# Refining a minibinder against an Actinoplanes helix-turn-helix protein

The surface covered by this 94-residue minibinder was a patch of helices and adjoining loops on a helix-turn-helix protein from Actinoplanes.

Target sequence: MITQRPAYDYAALGVAISKARRAAELTVEALGERSGVSRRHLIDIEQGNKKVSAGLLYAIAAGLGIDGGDLFREGYPDSARDS

Starting binder: SDAYREVLRRFLTEKGYPPAAVDELVEEYGFMVEDVLDVLANPGASEGIRRIAREGLRAEFQLALEDAGYPSDASAEAAREFAAYVEEVARELQ

The binder's second helix lay along the target's Lys51–Ser53 loop and His41, with Phe31 against the loop and Asp35 hydrogen-bonded to Ser53. Its third helix brought Ile49, Ile52 and Glu60 to the target's Ser35, Ser53, Ala54, Tyr58 and Ala59.

All structures and outcomes here were computed, and none was tested by experiment. Each variant was built on the best design so far and compared with it.

## Y4G and F31Y

The predicted outcome of Y4G with F31Y was better engagement of the target. Binder position 4, in the first helix, had no stable contact before or after. In the second helix, Tyr31 kept an aromatic ring against the target's Lys51 and Ser53, although the Val52 contact lapsed, as did the salt bridge from binder Glu34 to target Lys50. These contacts did not explain the gain, and neither replacement could be credited alone. Both were carried forward.

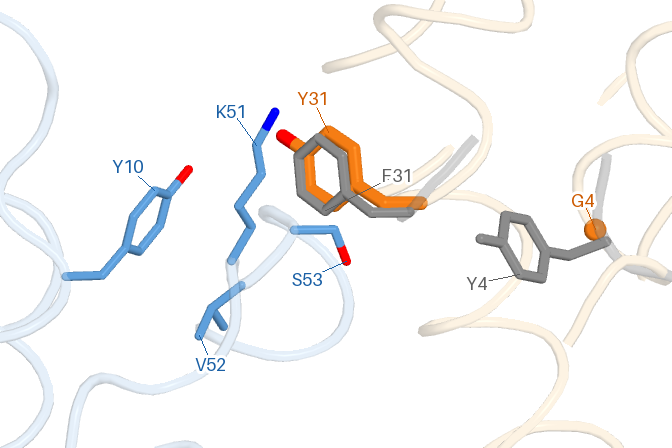
F31Y and Y4G, with the target's Tyr10, Lys51, Val52 and Ser53; old side chains are gray, new ones orange and target residues blue. The close-ups each come from a single predicted structure, whose polar contacts are dashed; the text goes by what most predictions agree on, which may be fewer bonds.

## D38H

By the model's reckoning, D38H gave a weaker binder than the best design so far. Asp38, in the binder's second helix, had only grazed the target's Gly36 and His41. The larger histidine rested against Val37, Ser38 and His41 and hydrogen-bonded to the Ser38 backbone. The added contacts did not account for the loss, and Asp38 stayed.

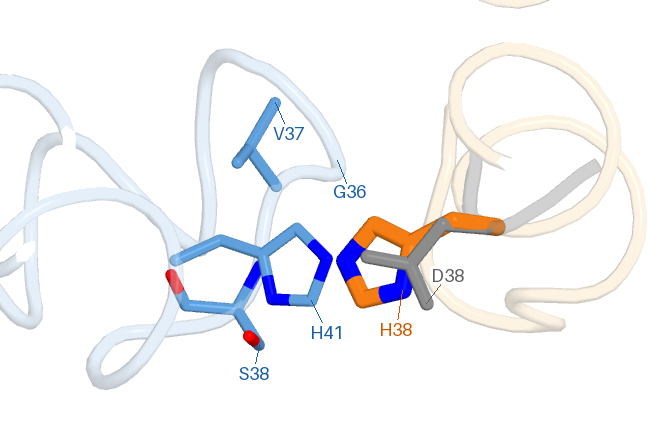
D38H beside the target's Gly36, Val37, Ser38 and His41.

## Y31F and L57I

Once Y31F and L57I were introduced, predicted binding became far weaker. Binder Tyr31 had lain against the target's Lys51 and Ser53, and third-helix Leu57 had brushed Gly55, but the variant could not be placed reliably. Since the starting design had accommodated Phe31, suspicion fell on Ile57, whose branch near the backbone can suit a helix less well. The pair left this unresolved and was dropped.

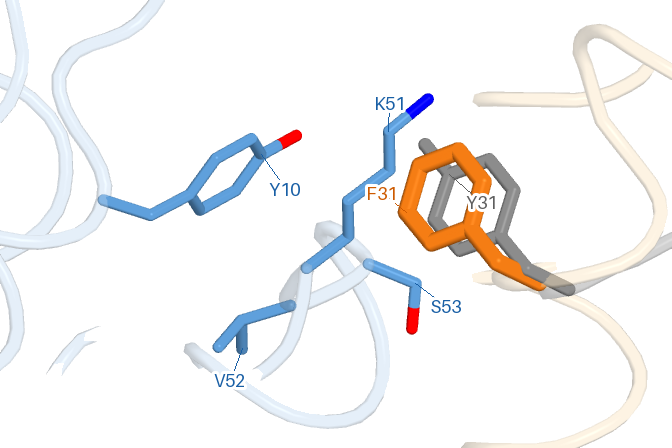
Y31F near the target's Tyr10, Lys51, Val52 and Ser53.

## M32T and I49Y

The variant with M32T and I49Y was predicted to bind far more weakly, and it had no dependable position on the target. Binder Met32 had lightly met the target's Ser53, while Ile49 had nestled against Arg34, Ser35 and Ala59. Tyrosine may have been too bulky there, or threonine may have unsettled the second helix. Neither was kept.

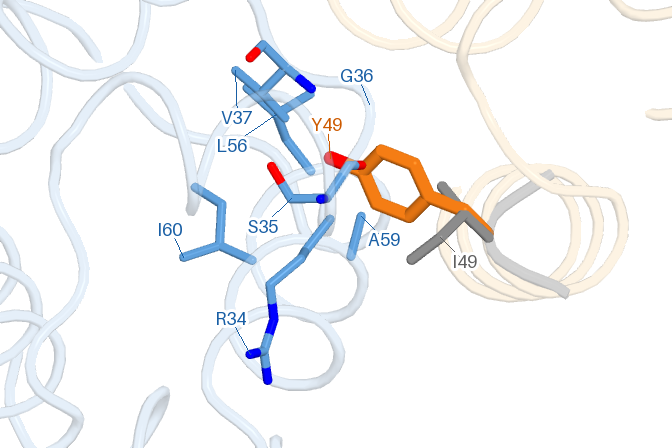
I49Y laid onto the earlier design's pose, with target residues including Arg34, Ser35 and Ala59.

## A53V

For A53V, the computed verdict was better binding. Ala53, in the binder's third helix, had scarcely reached the target's Gly55, whereas valine sat against it. Binder Met32 also settled against target Ser53, and binder Val39 against Gly36 and Val37. Glycine has no side chain and leaves room on a helix face, which a modestly larger nonpolar group plausibly filled. Val53 was carried forward.

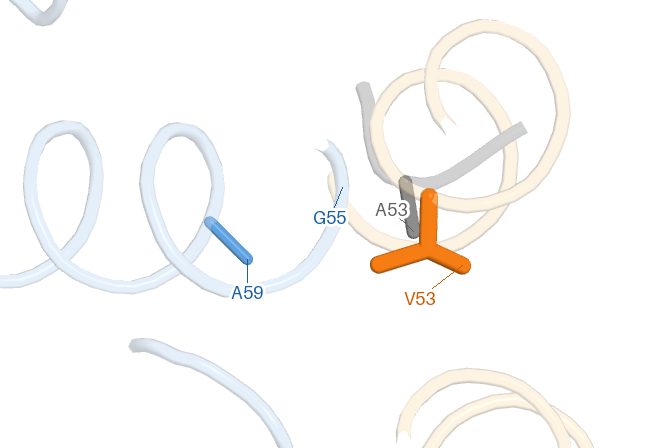
A53V facing the target's Gly55 and Ala59.

## D38H on the Val53 design

The modelled outcome of D38H in this setting was a loss of binding. In place of aspartate's faint touch on the target's His41, histidine contacted Val37, Ser38 and His41, hydrogen-bonding to both the backbone and the side chain of Ser38. Binder Val39, however, lost its contact with Val37. The new interactions may have come at a neighbor's expense, and the replacement was set aside.

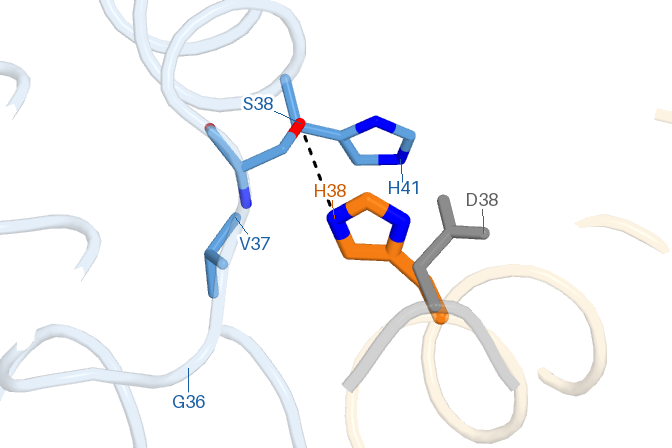
D38H with the target's Gly36, Val37, Ser38 and His41.

## G56D

By the model's reckoning, G56D bound far more weakly, with no trustworthy arrangement of the complex. Gly56, in the binder's third helix, had skimmed the target's Ala54 and Gly55. Where helices approach so closely, an aspartate probably lacks both room and water for its charge. Glycine was retained.

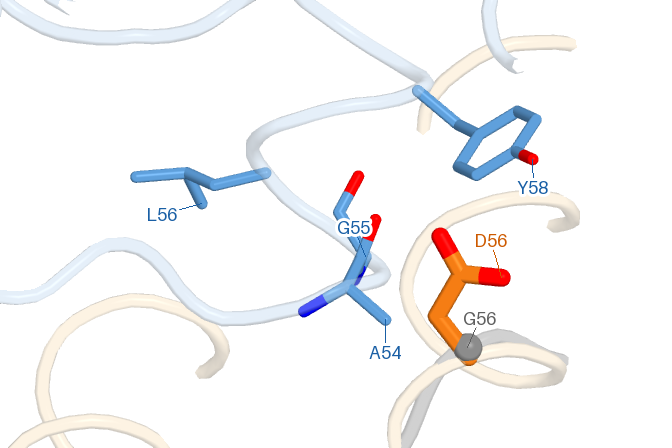
G56D laid onto the earlier design's pose, beside the target's Ala54, Gly55, Leu56 and Tyr58.

## Y31N

With Y31N in place, the binder was predicted to be far weaker and could no longer be docked convincingly. Its Tyr31 had spanned the target's Lys51, Val52 and Ser53. Short, polar asparagine offers no comparable flat surface, suggesting that the ring's broad cover of this loop mattered. Tyr31 stayed.

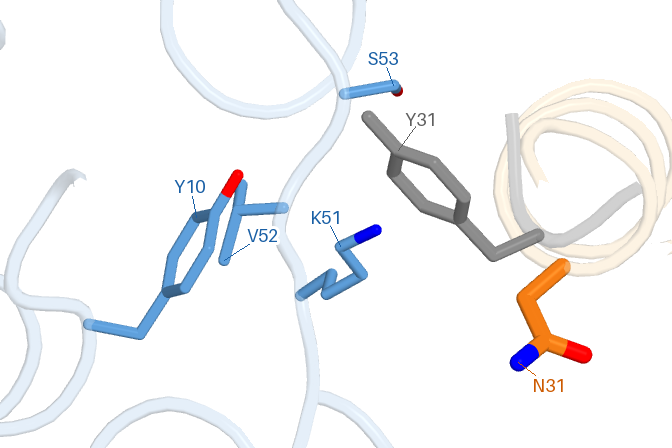
Y31N laid onto the earlier design's pose, near the target's Tyr10, Lys51, Val52 and Ser53.

## F82L

The F82L variant was predicted to be a stronger binder than the best design so far. Position 82 lay in the binder's fourth helix, where neither residue made lasting contact with the target. The interface contacts offered no explanation, though leucine may have fitted the binder's own fold better. Leu82 was carried forward.

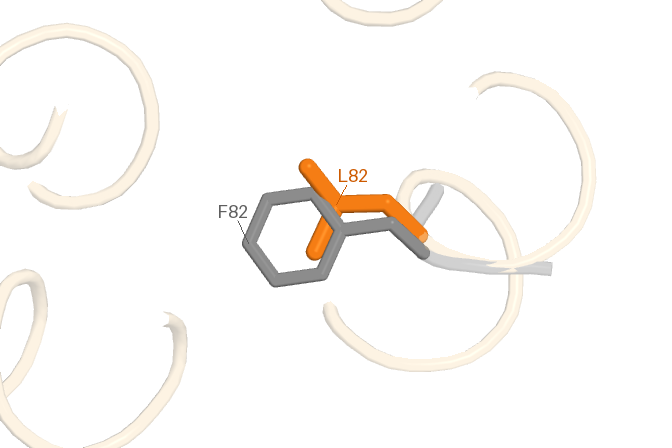
F82L, with no target residue close enough to be drawn.

## D38H on the Leu82 design

For D38H here, the computed verdict was about the same binding. Histidine again exchanged a marginal contact with the target's His41 for contacts with Val37, Ser38 and His41 and a hydrogen bond to the Ser38 backbone. Similar contacts had accompanied losses earlier, so the effect seemed to depend on the rest of the binder. Asp38 remained.

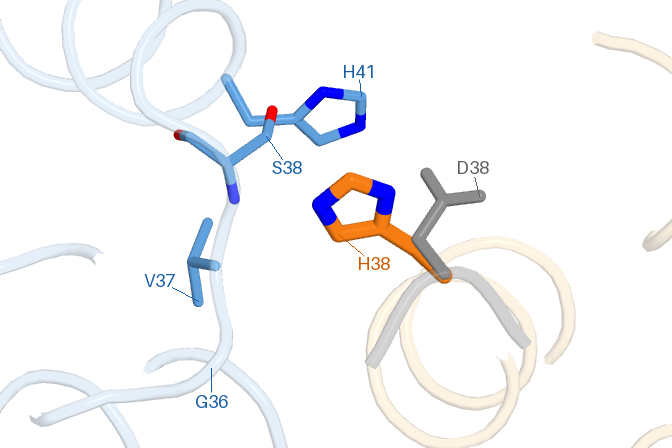
D38H next to the target's Gly36, Val37, Ser38 and His41.

## M32T and V53H

The predicted outcome of M32T with V53H was a large loss, and the binder found no reliable placement. Its Met32 had leaned on the target's Ser53, and its Val53 had by now been only lightly touching Gly55 and Ala59. A polar ring may have crowded that shallow spot, but Thr32 had now appeared in two poor variants and was equally suspect. Both replacements were discarded.

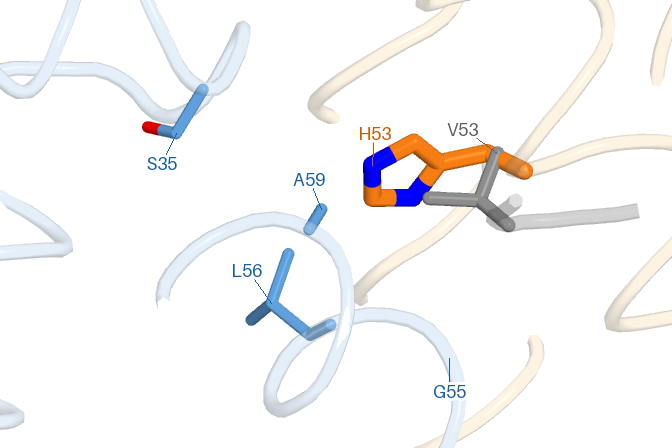
V53H near the target's Ser35, Gly55, Leu56 and Ala59.

## D38H and A41T

By the model's reckoning, D38H with A41T made a stronger binder. Where Asp38 had just reached the target's His41, His38 met Val37, Ser38 and His41 and bonded to the Ser38 backbone. Binder position 41, also in the second helix, made no persistent contact as alanine or threonine, and binder Val39 lost its contact with target Gly36.

Because D38H alone had been neutral on the same design, the gain probably came from Thr41 or from the combination, for reasons the contacts did not reveal. Both were carried forward.

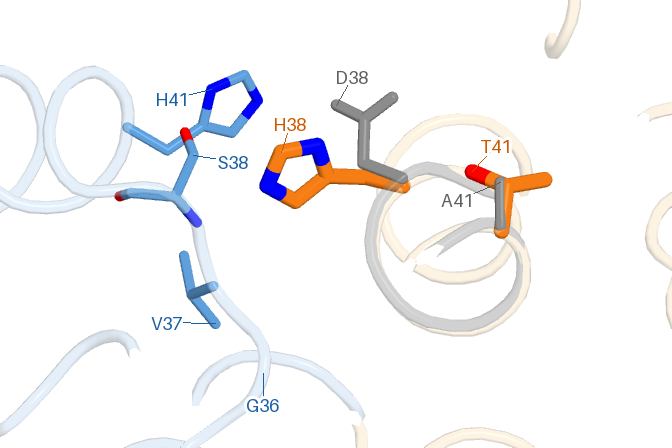
D38H and A41T, with the target's Gly36, Val37, Ser38 and His41.

## N42G and I49L

Once N42G and I49L were introduced, modelled binding fell sharply. Asn42, in a binder loop, had hydrogen-bonded to the backbone of the target's Gly36, and glycine made no stable contact. Leu49 met Ser35 and Ala59 just as isoleucine had. The missing bond and a looser loop were the likelier cause, although leucine's different shape could have contributed. The pair was dropped.

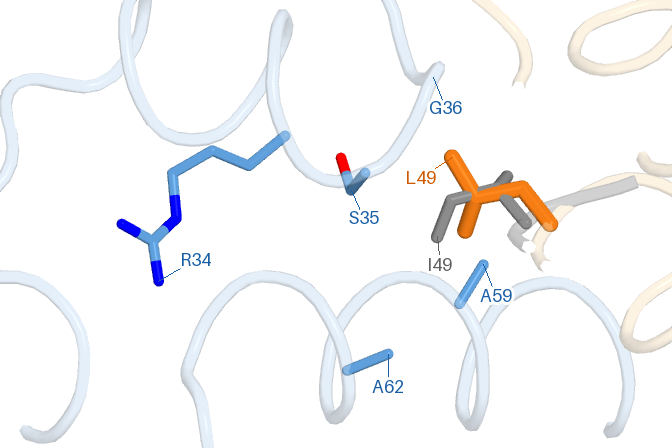
I49L among the target's Arg34, Ser35, Gly36, Ala59 and Ala62.

## Y31F and D35E

The variant with Y31F and D35E was expected to bind far more weakly. Binder Phe31 covered the same Lys51–Ser53 stretch of the target as tyrosine. Glu35 kept aspartate's hydrogen bonds to Ser53 and its contact with Leu56, but no longer fitted snugly against Ser53, and binder His38 lost contact with Val37 and His41. The longer acid may have nudged the second helix away, though the missing tyrosine hydroxyl could also have mattered. Neither replacement was kept.

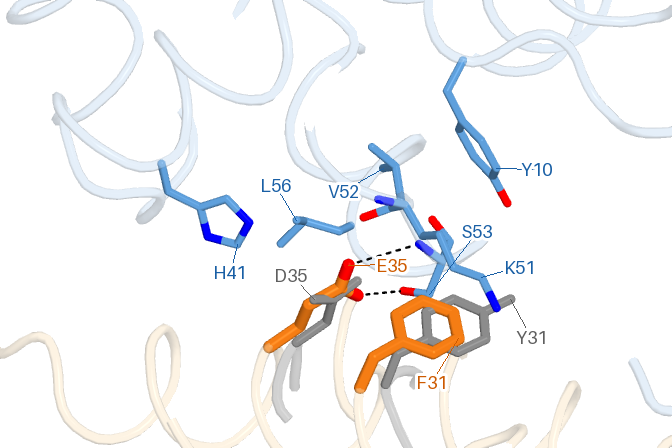
D35E and Y31F, with target residues including His41, Lys51, Ser53 and Leu56.

## I52L and G56I

For I52L with G56I, the computed verdict was far worse binding. Binder Ile52 had contacted the target's Tyr58 and Ala59, while leucine reached only Tyr58. Ile56 pressed against Ala54, Gly55 and Tyr58, where glycine had only skimmed the first two. Binder Glu60 lost its contact with Ser53 and its hydrogen bond to the Ala54 backbone. As with G56D, added bulk may have wedged the helices apart, but I52L's share was unknown. Both were rejected.

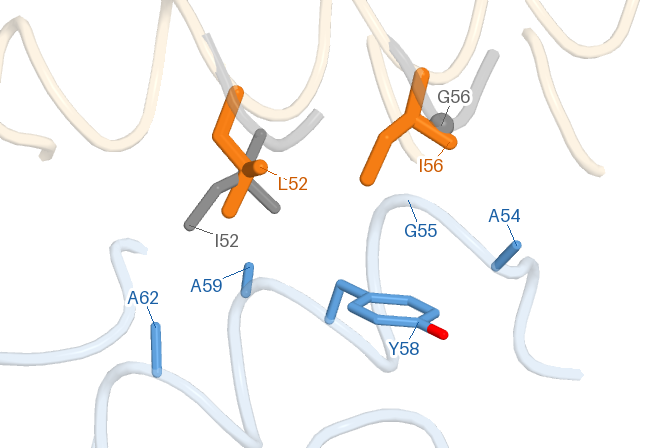
I52L and G56I beside the target's Ala54, Gly55, Tyr58, Ala59 and Ala62.

## V39M and V53L

The predicted outcome of V39M with V53L was a large loss, leaving no credible pose. Binder Val39 had brushed the target's Gly36, Val37 and Leu56, and binder Val53 had brushed Gly55 and Ala59. Both replacements were longer, and either may have overfilled the space, since light contact need not mean spare room. The valines stayed.

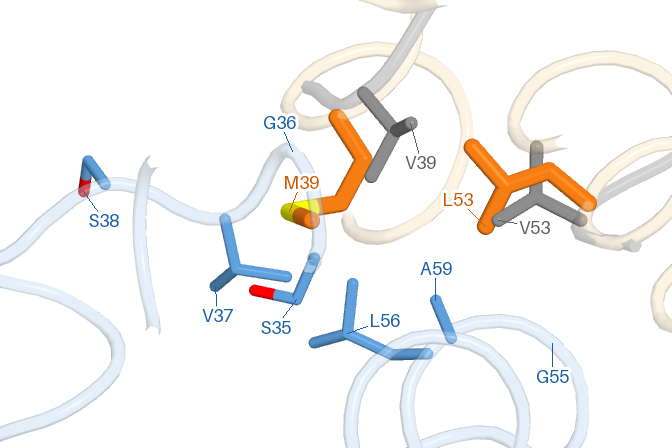
V39M and V53L laid onto the earlier design's pose, with target residues including Gly36, Val37, Gly55, Leu56 and Ala59.

## D35F and H38E

By the model's reckoning, D35F with H38E bound far more weakly and could not be positioned with confidence. Binder Asp35 had hydrogen-bonded to the backbone and side chain of the target's Ser53, which a phenylalanine side chain cannot do. Glu38 put a flexible acid where the histidine ring had met Val37, Ser38 and His41. Either could have caused the loss, and neither was kept.

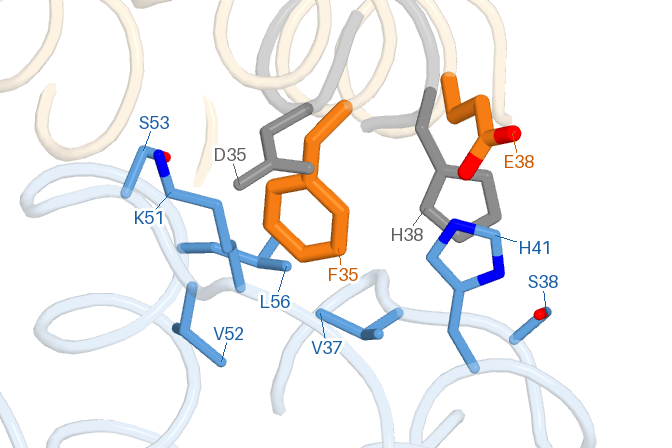
D35F and H38E laid onto the earlier design's pose, with target residues including Ser38, His41, Ser53 and Leu56.

## The final design and what the target favored

The best design overall carried Y4G, F31Y, D38H, A41T, A53V and F82L. It was predicted to bind far better than the start, with a confidently modelled interface.

Final binder: SDAGREVLRRFLTEKGYPPAAVDELVEEYGYMVEDVLHVLTNPGASEGIRRIVREGLRAEFQLALEDAGYPSDASAEAARELAAYVEEVARELQ

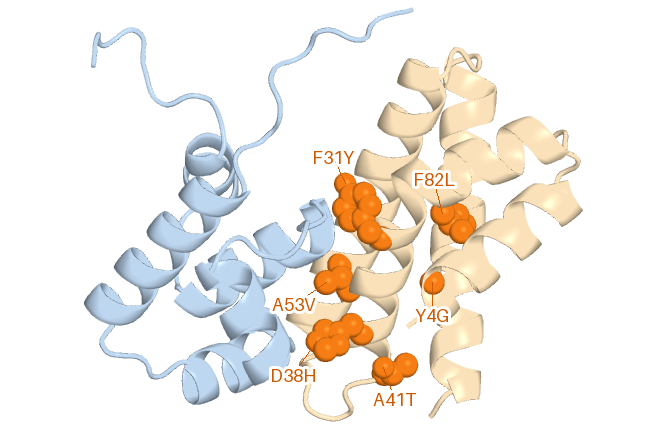
The whole final complex, with the target pale blue, the binder pale orange and side chains that differ from the start as orange spheres.

Along the target's Lys51–Ser53 loop, the predictions favored an aromatic ring at binder position 31, with Met32 beside it and a short acid, Asp35, hydrogen-bonded to Ser53. Binder Asn42 and Glu60 supplied polar groups for the target's backbone at Gly36 and Ala54. Binder His38 covered target Val37, Ser38 and His41, but featured in a gain only alongside Thr41.

Against the target helix bearing Gly55, Tyr58 and Ala59, the predictions favored compact nonpolar side chains on the binder: isoleucine at 49 and 52, valine at 53, and glycine at 56. They disfavored a small polar residue at 31 and an acid at 56. On the less certain evidence of paired replacements, they also argued against losing Asn42 or adding bulk at binder positions 35, 39, 49, 53 or 56.